Engineer: The starting design is a 65-residue minibinder against an AraC family transcriptional regulator from Granulicella.

Target: MRELLGRERQRRARNRPAVRAGREARVSNAVQDVRAFTVLGLAARASNAAPEAIGALWGQVYAAGGAQSIAARLDDTIYSVYCEYEGDHTNPYTVVIGCAVAPDAATFEGMRKIHVDAGRFAVFPATGELPQSVMAAWAEVWRTPLERRYQADFERYENNSSATIYVGVQ

Starting binder: MSIYEELGVDPNSPVDMAIFFGISTAAPKADPKELGPDATDEELEEIIQRAFQKVKEALKEQRAQ

This is the structural model for those sequences.
Amino acid sequence: MRELLGRERQRRARNRPAVRAGREARVSNAVQDVRAFTVLGLAARASNAAPEAIGALWGQVYAAGGAQSIAARLDDTIYSVYCEYEGDHTNPYTVVIGCAVAPDAATFEGMRKIHVDAGRFAVFPATGELPQSVMAAWAEVWRTPLERRYQADFERYENNSSATIYVGVQ
Amino acid sequence: MSIYEELGVDPNSPVDMAIFFGISTAAPKADPKELGPDATDEELEEIIQRAFQKVKEALKEQRAQ
Repeated sequence: MRELLGRERQRRARNRPAVRAGREARVSNAVQDVRAFTVLGLAARASNAAPEAIGALWGQVYAAGGAQSIAARLDDTIYSVYCEYEGDHTNPYTVVIGCAVAPDAATFEGMRKIHVDAGRFAVFPATGELPQSVMAAWAEVWRTPLERRYQADFERYENNSSATIYVGVQ
Repeated sequence: MSIYEELGVDPNSPVDMAIFFGISTAAPKADPKELGPDATDEELEEIIQRAFQKVKEALKEQRAQ
């Protein structure tokens, strides 16, 4: 088992193995212009030092039926939005987990509507099985020197096996 | 074998999936000392495996209640 992992790591370093999305992102992160959009979802206050609120929030989202709980949704894509930072990533912030909606969509009791400003985002693909690929993508974020904007950052869950992390920059 | 089977997560269980996603997506954020600019792929893998062990433990605790 350990020898297989060592060999795959060697092949990845020399031959660009298929499971090297983290290395590709570290060498070269893509920055994209992202248009403004609005997410309606369940929200919680969290921090990196006490992330249990994020797990509890996912529990509420799953119990409510995920995207199906949001009638006004533009599509079934799930967004996890990190916003309302008290400073940088070492400070408290708000997490909103939900779907994209029209900016004028009604807000429901117990939900938040949050606007993600248009801007530049460093893009980190989460290739492979979820959620471990999202873990790897966030690790790549931490290893990448970024001038973060801290207005909003988000995870976009395209389907059961594909996600992308967007980190606001400038 | 799927990661669900390896960890004992029922993908049709909202409780199991919440534990899995919550612990897994928070783990790199909760341990930034180990994931600085010089972090290695081995250090990342250790964090992933610790998160997976926490998922197993949390499932066990949940089911014991």

How does it sit?

Analyst: Binder helix 2 lays F21, S24, T25, P28 and K29 across a largely hydrophobic target surface that includes W58, P131, V134, M135 and W138. The following loop and helix 3 reach target Q132, M135, A139, W142 and R143. All structures and outcomes here are computed, not measured, and real binding may differ.

Engineer: Binder L44 rests on target A139, while E45 has no steady contact. Is binding worse or better with L44A and E45D?

Analyst: Neither; it is predicted to be unchanged, so the parent stays. A44 only grazes target A139 and R143, D45 stays free, and binder T25 leaves target V134. The leucine's bulk seems dispensable.

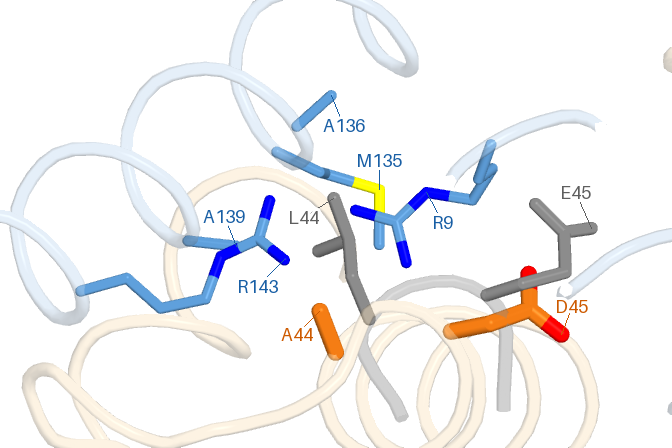
L44A and E45D near target A139 and R143, with old side chains gray, new ones orange and target residues blue. The close-ups each come from a single predicted structure, whose polar contacts are dashed; some don't hold up in repeat predictions, and the text doesn't count them.

Engineer: Loop residue L35 lies against target A139 and W142. Is the L35M design a weaker or stronger partner?

Analyst: Apparently neither, in the model, and we keep the parent. Methionine, similarly greasy, covers the same residues, though binder P14 loses target Y62.

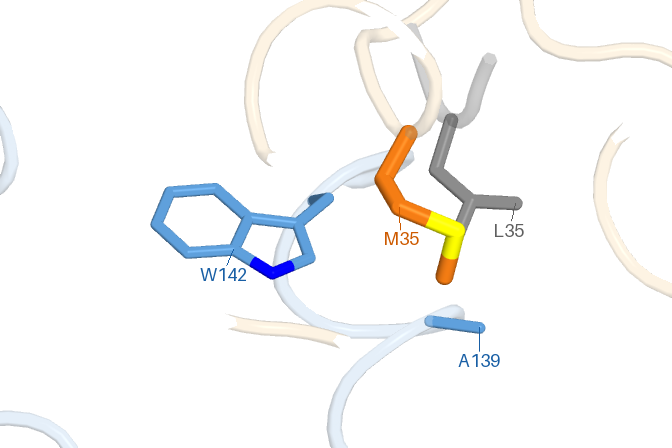
L35M with target A139 and W142.

Engineer: G36, in that loop, brushes target W142 and R143. Does G36Y compromise binding?

Analyst: Yes, the prediction is worse, so it is dropped. No reliable pose emerges. The loop may need glycine's flexibility or lack room for a ring.

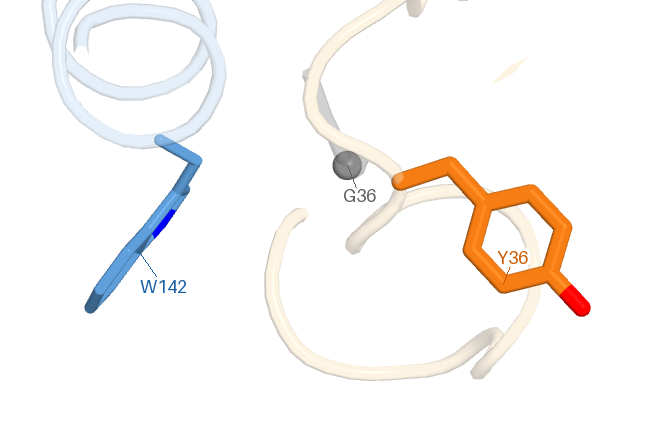
G36Y beside target W142.

Engineer: Binder K29 touches target N48, Y82 and W138 and forms a salt bridge with E155. Give me a call on K29I plus G36D: keep, cut, or indifferent?

Analyst: Cut; predicted binding worsens. The model cannot settle on a pose. Isoleucine cannot form that salt bridge, but the glycine is also gone again, and either could be responsible.

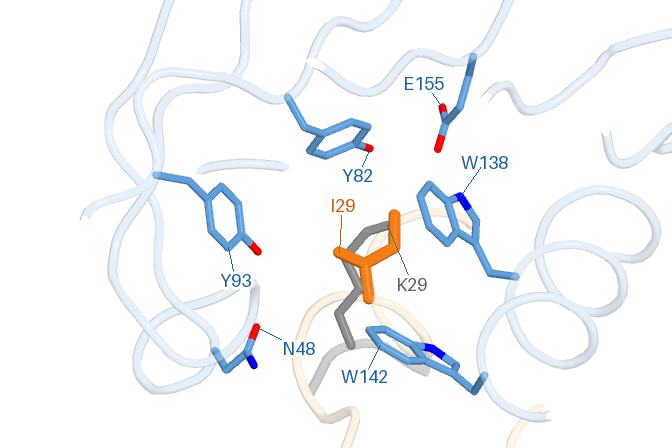
K29I among target N48, Y82, W138 and E155.

Engineer: Q62, on binder helix 3, has no lasting target contact. Is binding worse or better with Q62W?

Analyst: Better, by prediction, and this becomes the parent. Tryptophan lies on target G59, Q60 and A63, where small side chains probably leave room for a broad ring. The binder shifts: V15 gains target G59 and A63, T25 gains P131, and I3 leaves Q132.

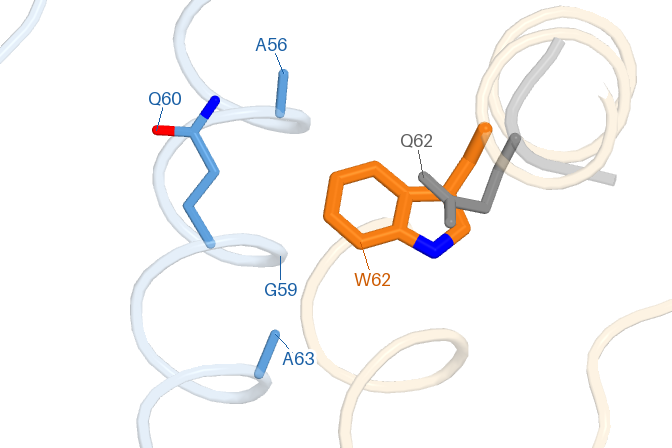
Q62W with target G59, Q60 and A63.

Engineer: Take binder V15, now against target G59 and A63. Is V15T a weaker or stronger partner?

Analyst: Much weaker, the model suggests, with no dependable pose; we discard it. Threonine is nearly valine's shape, so the likely cost is burying a hydroxyl on a nonpolar patch.

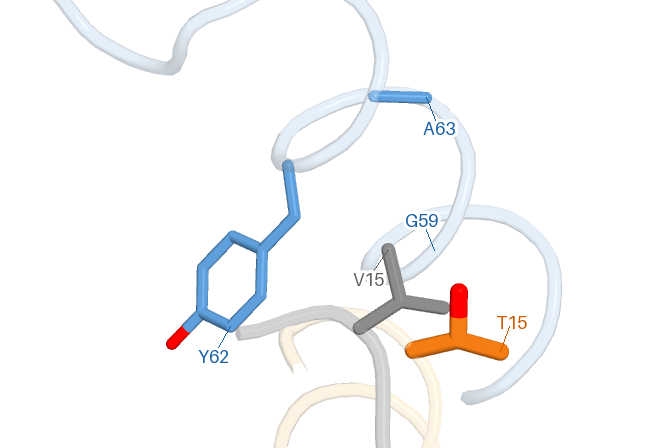
V15T near target G59 and A63.

Engineer: Binder F21 nestles among target W58, L130, P131 and Y157. Does F21R compromise binding?

Analyst: Yes, it is expected to, and the parent stands. The placement becomes uncertain. A long, charged side chain probably suits this ring-lined pocket poorly.

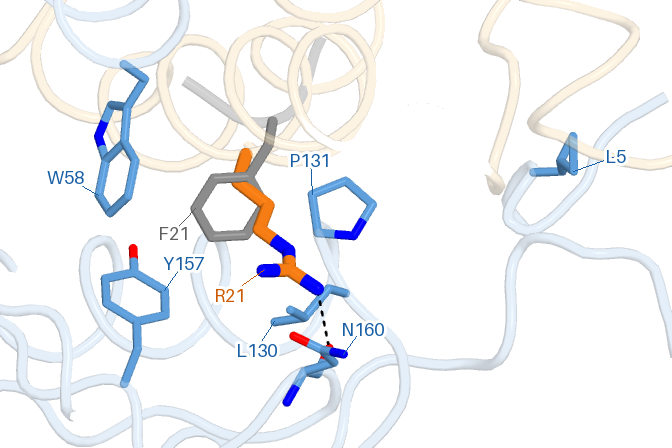
F21R amid target W58, L130, P131 and Y157.

Engineer: Binder I19 sits on target G59. Your call on I19L?

Analyst: Cut; predicted binding worsens sharply, and no convincing pose remains. Leucine only moves a branch, so the fit against the target's backbone may depend on exact shape.

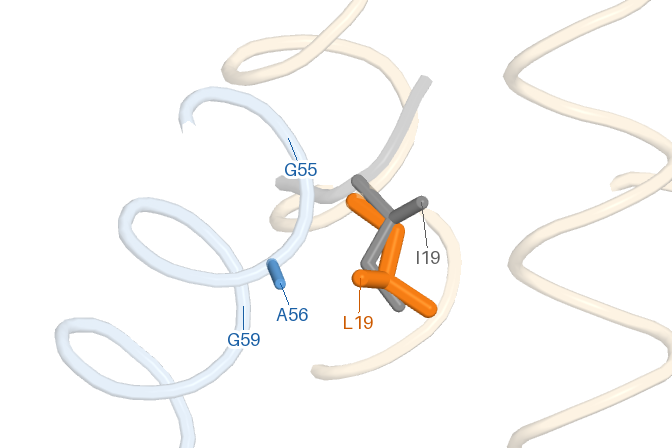
I19L near target G55, A56 and G59.

Engineer: Now pair I19L with E45Q, where the glutamate just skims target V19. Worse or better?

Analyst: Worse than the parent in the prediction, so both go. The pose is again unresolved. I19L is the likelier cause, since it hurts on its own.

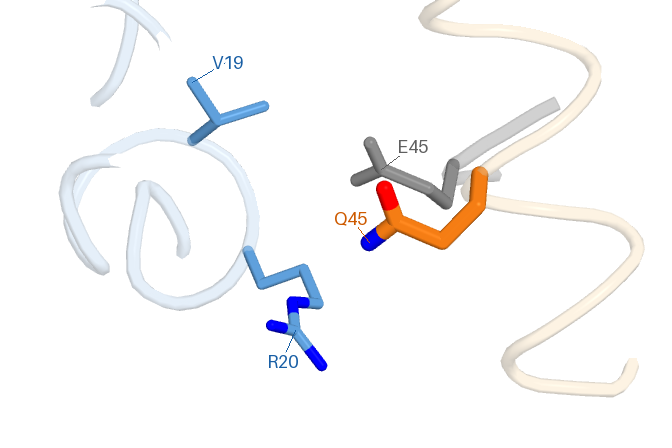
E45Q near target V19 and R20.

Engineer: Back to F21 in its pocket, along with binder I48, which leans on target M135. Is F21H with I48E a weaker or stronger partner?

Analyst: Stronger, it appears from the model, and it is the new parent. In a shifted pose, H21 touches target W58, P131 and V134 and hydrogen-bonds to Y157. Unlike arginine, it preserves a compact ring. E48 retains target M135, adds R20 and forms a salt bridge with R23, while binder A26 gains target P51. Neither substitution can be credited alone.

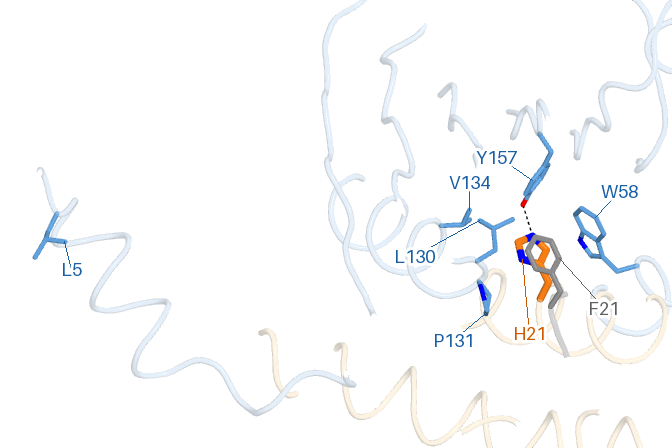
F21H with target W58, P131, V134 and Y157.

Engineer: Binder L35 now contacts target W142, and L44 contacts A139 and R143. Do L35F and L44M compromise binding?

Analyst: Yes, computed binding falls, so we drop both. F35 makes only glancing contacts and M44 holds just target A139. Binder I19 gains target G55 as the pose moves, but D41 loses its salt bridge to R143 and E48 leaves M135. The bulkier pair may dislodge this end.

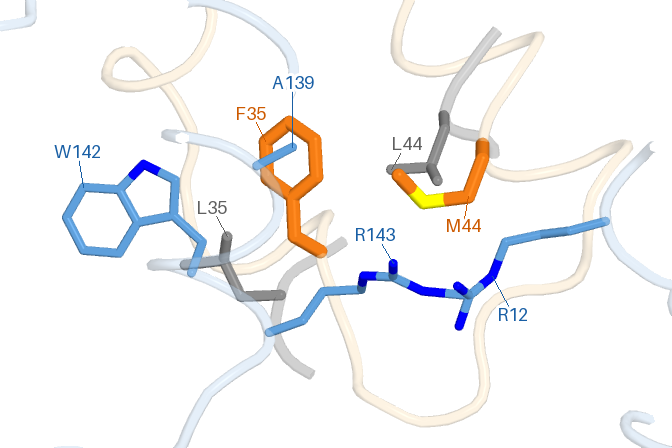
L35F and L44M near target A139, W142 and R143.

Engineer: A18, on binder helix 2, faces target W58 and Y62. Keep, cut, or indifferent on A18Q?

Analyst: Cut; binding is predicted to be far worse, with no trustworthy pose. Those rings probably leave room for little more than a methyl group.

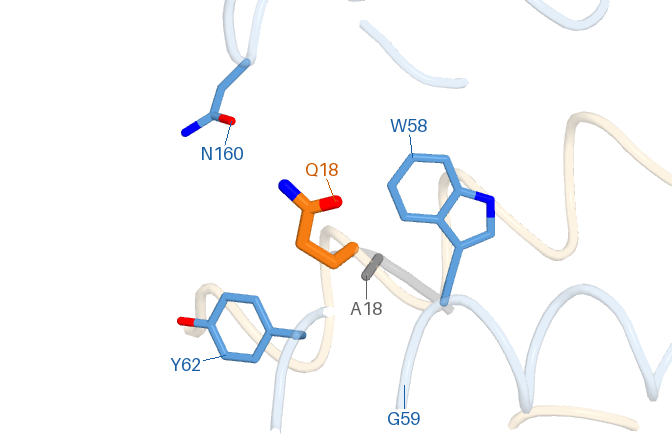
A18Q beside target W58 and Y62.

Engineer: Neither K33 in the binder's loop nor A58 on helix 3 touches the target consistently. Is binding worse or better with K33E and A58F?

Analyst: Better, as modelled, and both carry forward. F58 reaches target E52 and A56, while the binder shifts and W62 leaves target Q60. E33 stays free, so the added ring is the more obvious explanation, though a charge effect cannot be excluded.

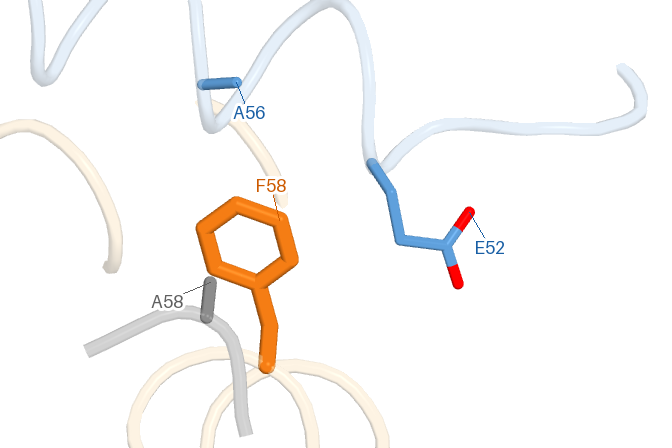
A58F with target E52 and A56.

Engineer: In this parent, binder E48 rests on target M135. Is E48F a weaker or stronger partner?

Analyst: Apparently neither, by prediction, so glutamate stays. Phenylalanine also covers M135, and a shift brings binder K29 onto target W142. The charge seems inessential in this setting.

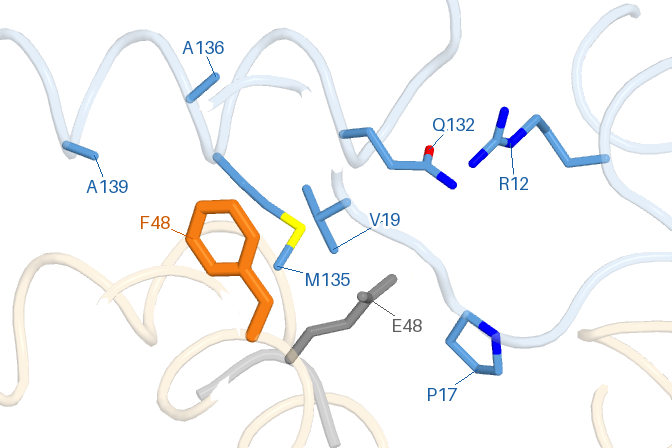
E48F near target M135.

Engineer: Binder P28 touches target M135 and W138, and its backbone hydrogen-bonds to W142. Does P28F compromise binding?

Analyst: No, it is a predicted improvement and our next parent. F28 keeps target M135 and the W142 bond, but not W138. With the pose adjusted, binder A30 meets target N48 as K29 loses its backbone bond there. Contacts alone don't explain the gain; removing proline may relax the helix.

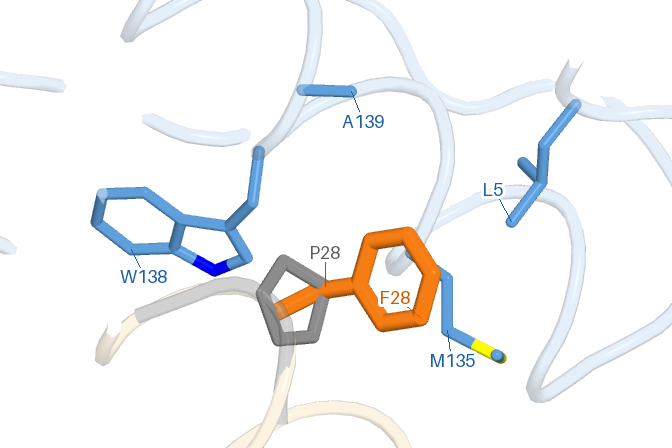
P28F with target M135, W138 and A139.

Engineer: Binder F52 also lies on target M135. What is the call on F52Y?

Analyst: Indifferent; predicted binding is flat and the parent remains. Tyrosine keeps M135 and adds target R16, while a shift lets binder F28 reach target V19. The hydroxyl seems tolerated without helping.

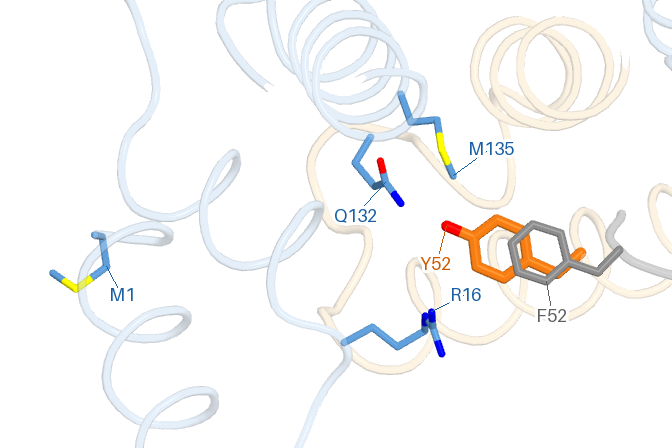
F52Y near target R16 and M135.

Engineer: Binder I23 lightly touches target P51, E52 and G55. Worse or better with I23G?

Analyst: Better, according to the model, so we adopt it. Glycine only grazes G55, but the binder resettles. Its F28 and K29 press on target W142, and A30 on P51, while S24 leaves target P131 and M135 and F28 loses its backbone bond. Removing bulk perhaps lets the helix seat more favorably.

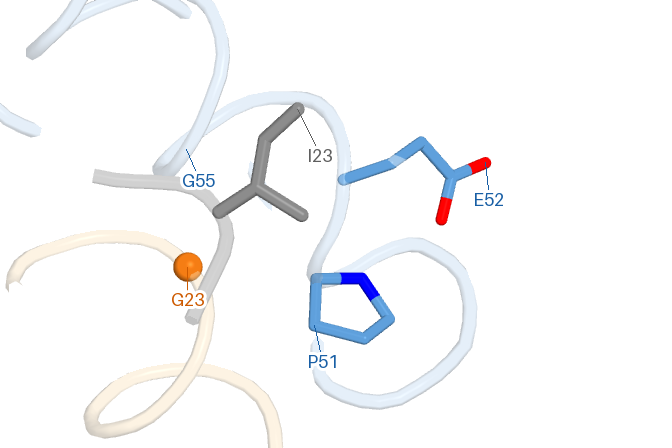
I23G opposite target P51, E52 and G55.

Engineer: Binder A39 hydrogen-bonds through its backbone to target R143, and E48 still touches M135. Is A39E with E48D a weaker or stronger partner?

Analyst: Far weaker, it appears from the prediction, so neither is kept. E39 forms a salt bridge with target R143, and D48 one with R9 while retaining M135. The shifted binder gains S24 on target P131 and P32 on W142, but F28 and K29 lose W142, and F52 loses P131. That lost packing may outweigh the new charge pairs.

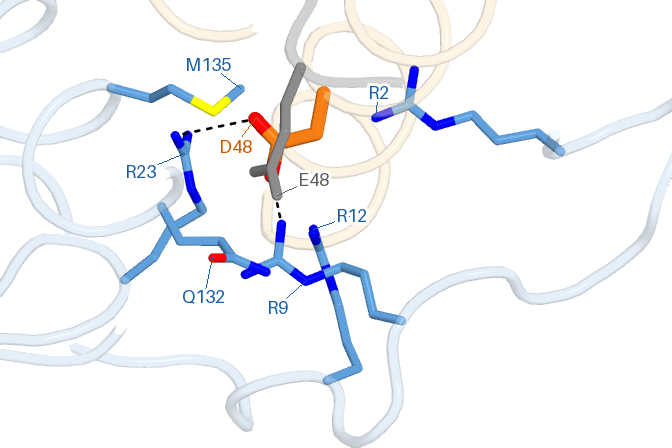
E48D near target R9 and M135.

Engineer: Which design is best overall?

Analyst: The one carrying F21H, I23G, P28F, K33E, I48E, A58F and Q62W. It is predicted to bind far better than the start, with a confidently modelled interface.

Final binder: MSIYEELGVDPNSPVDMAIFHGGSTAAFKADPEELGPDATDEELEEIEQRAFQKVKEFLKEWRAQ

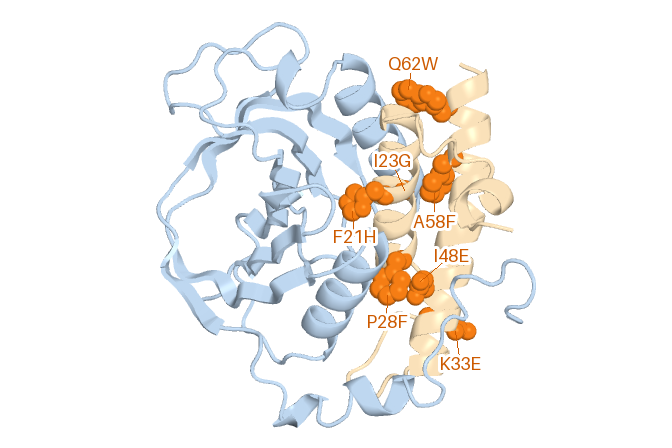
The final complex, with the target pale blue, the binder pale orange and side chains that differ from the start as orange spheres.

Engineer: So what does this target want from a binder?

Analyst: The predictions favor small or precisely shaped nonpolar residues where helix 2 meets target W58, G59, Y62 and A63: binder V15, A18 and I19. They favor a compact ring at binder 21, by target Y157, and glycine at 23. Binder F28, K29 and F52 cover the target surface from P131 to W142, while large aromatics at binder 58 and 62 extend the interface along the target helix from P51 to Q60. Binder positions 44, 48 and 52 tolerate some variation.

They disfavor added polarity or bulk at binder 15 and 18, leucine at 19, arginine at 21 and, more tentatively, replacing G36. They also argue against gaining salt bridges at the expense of packing on target W142 and P131.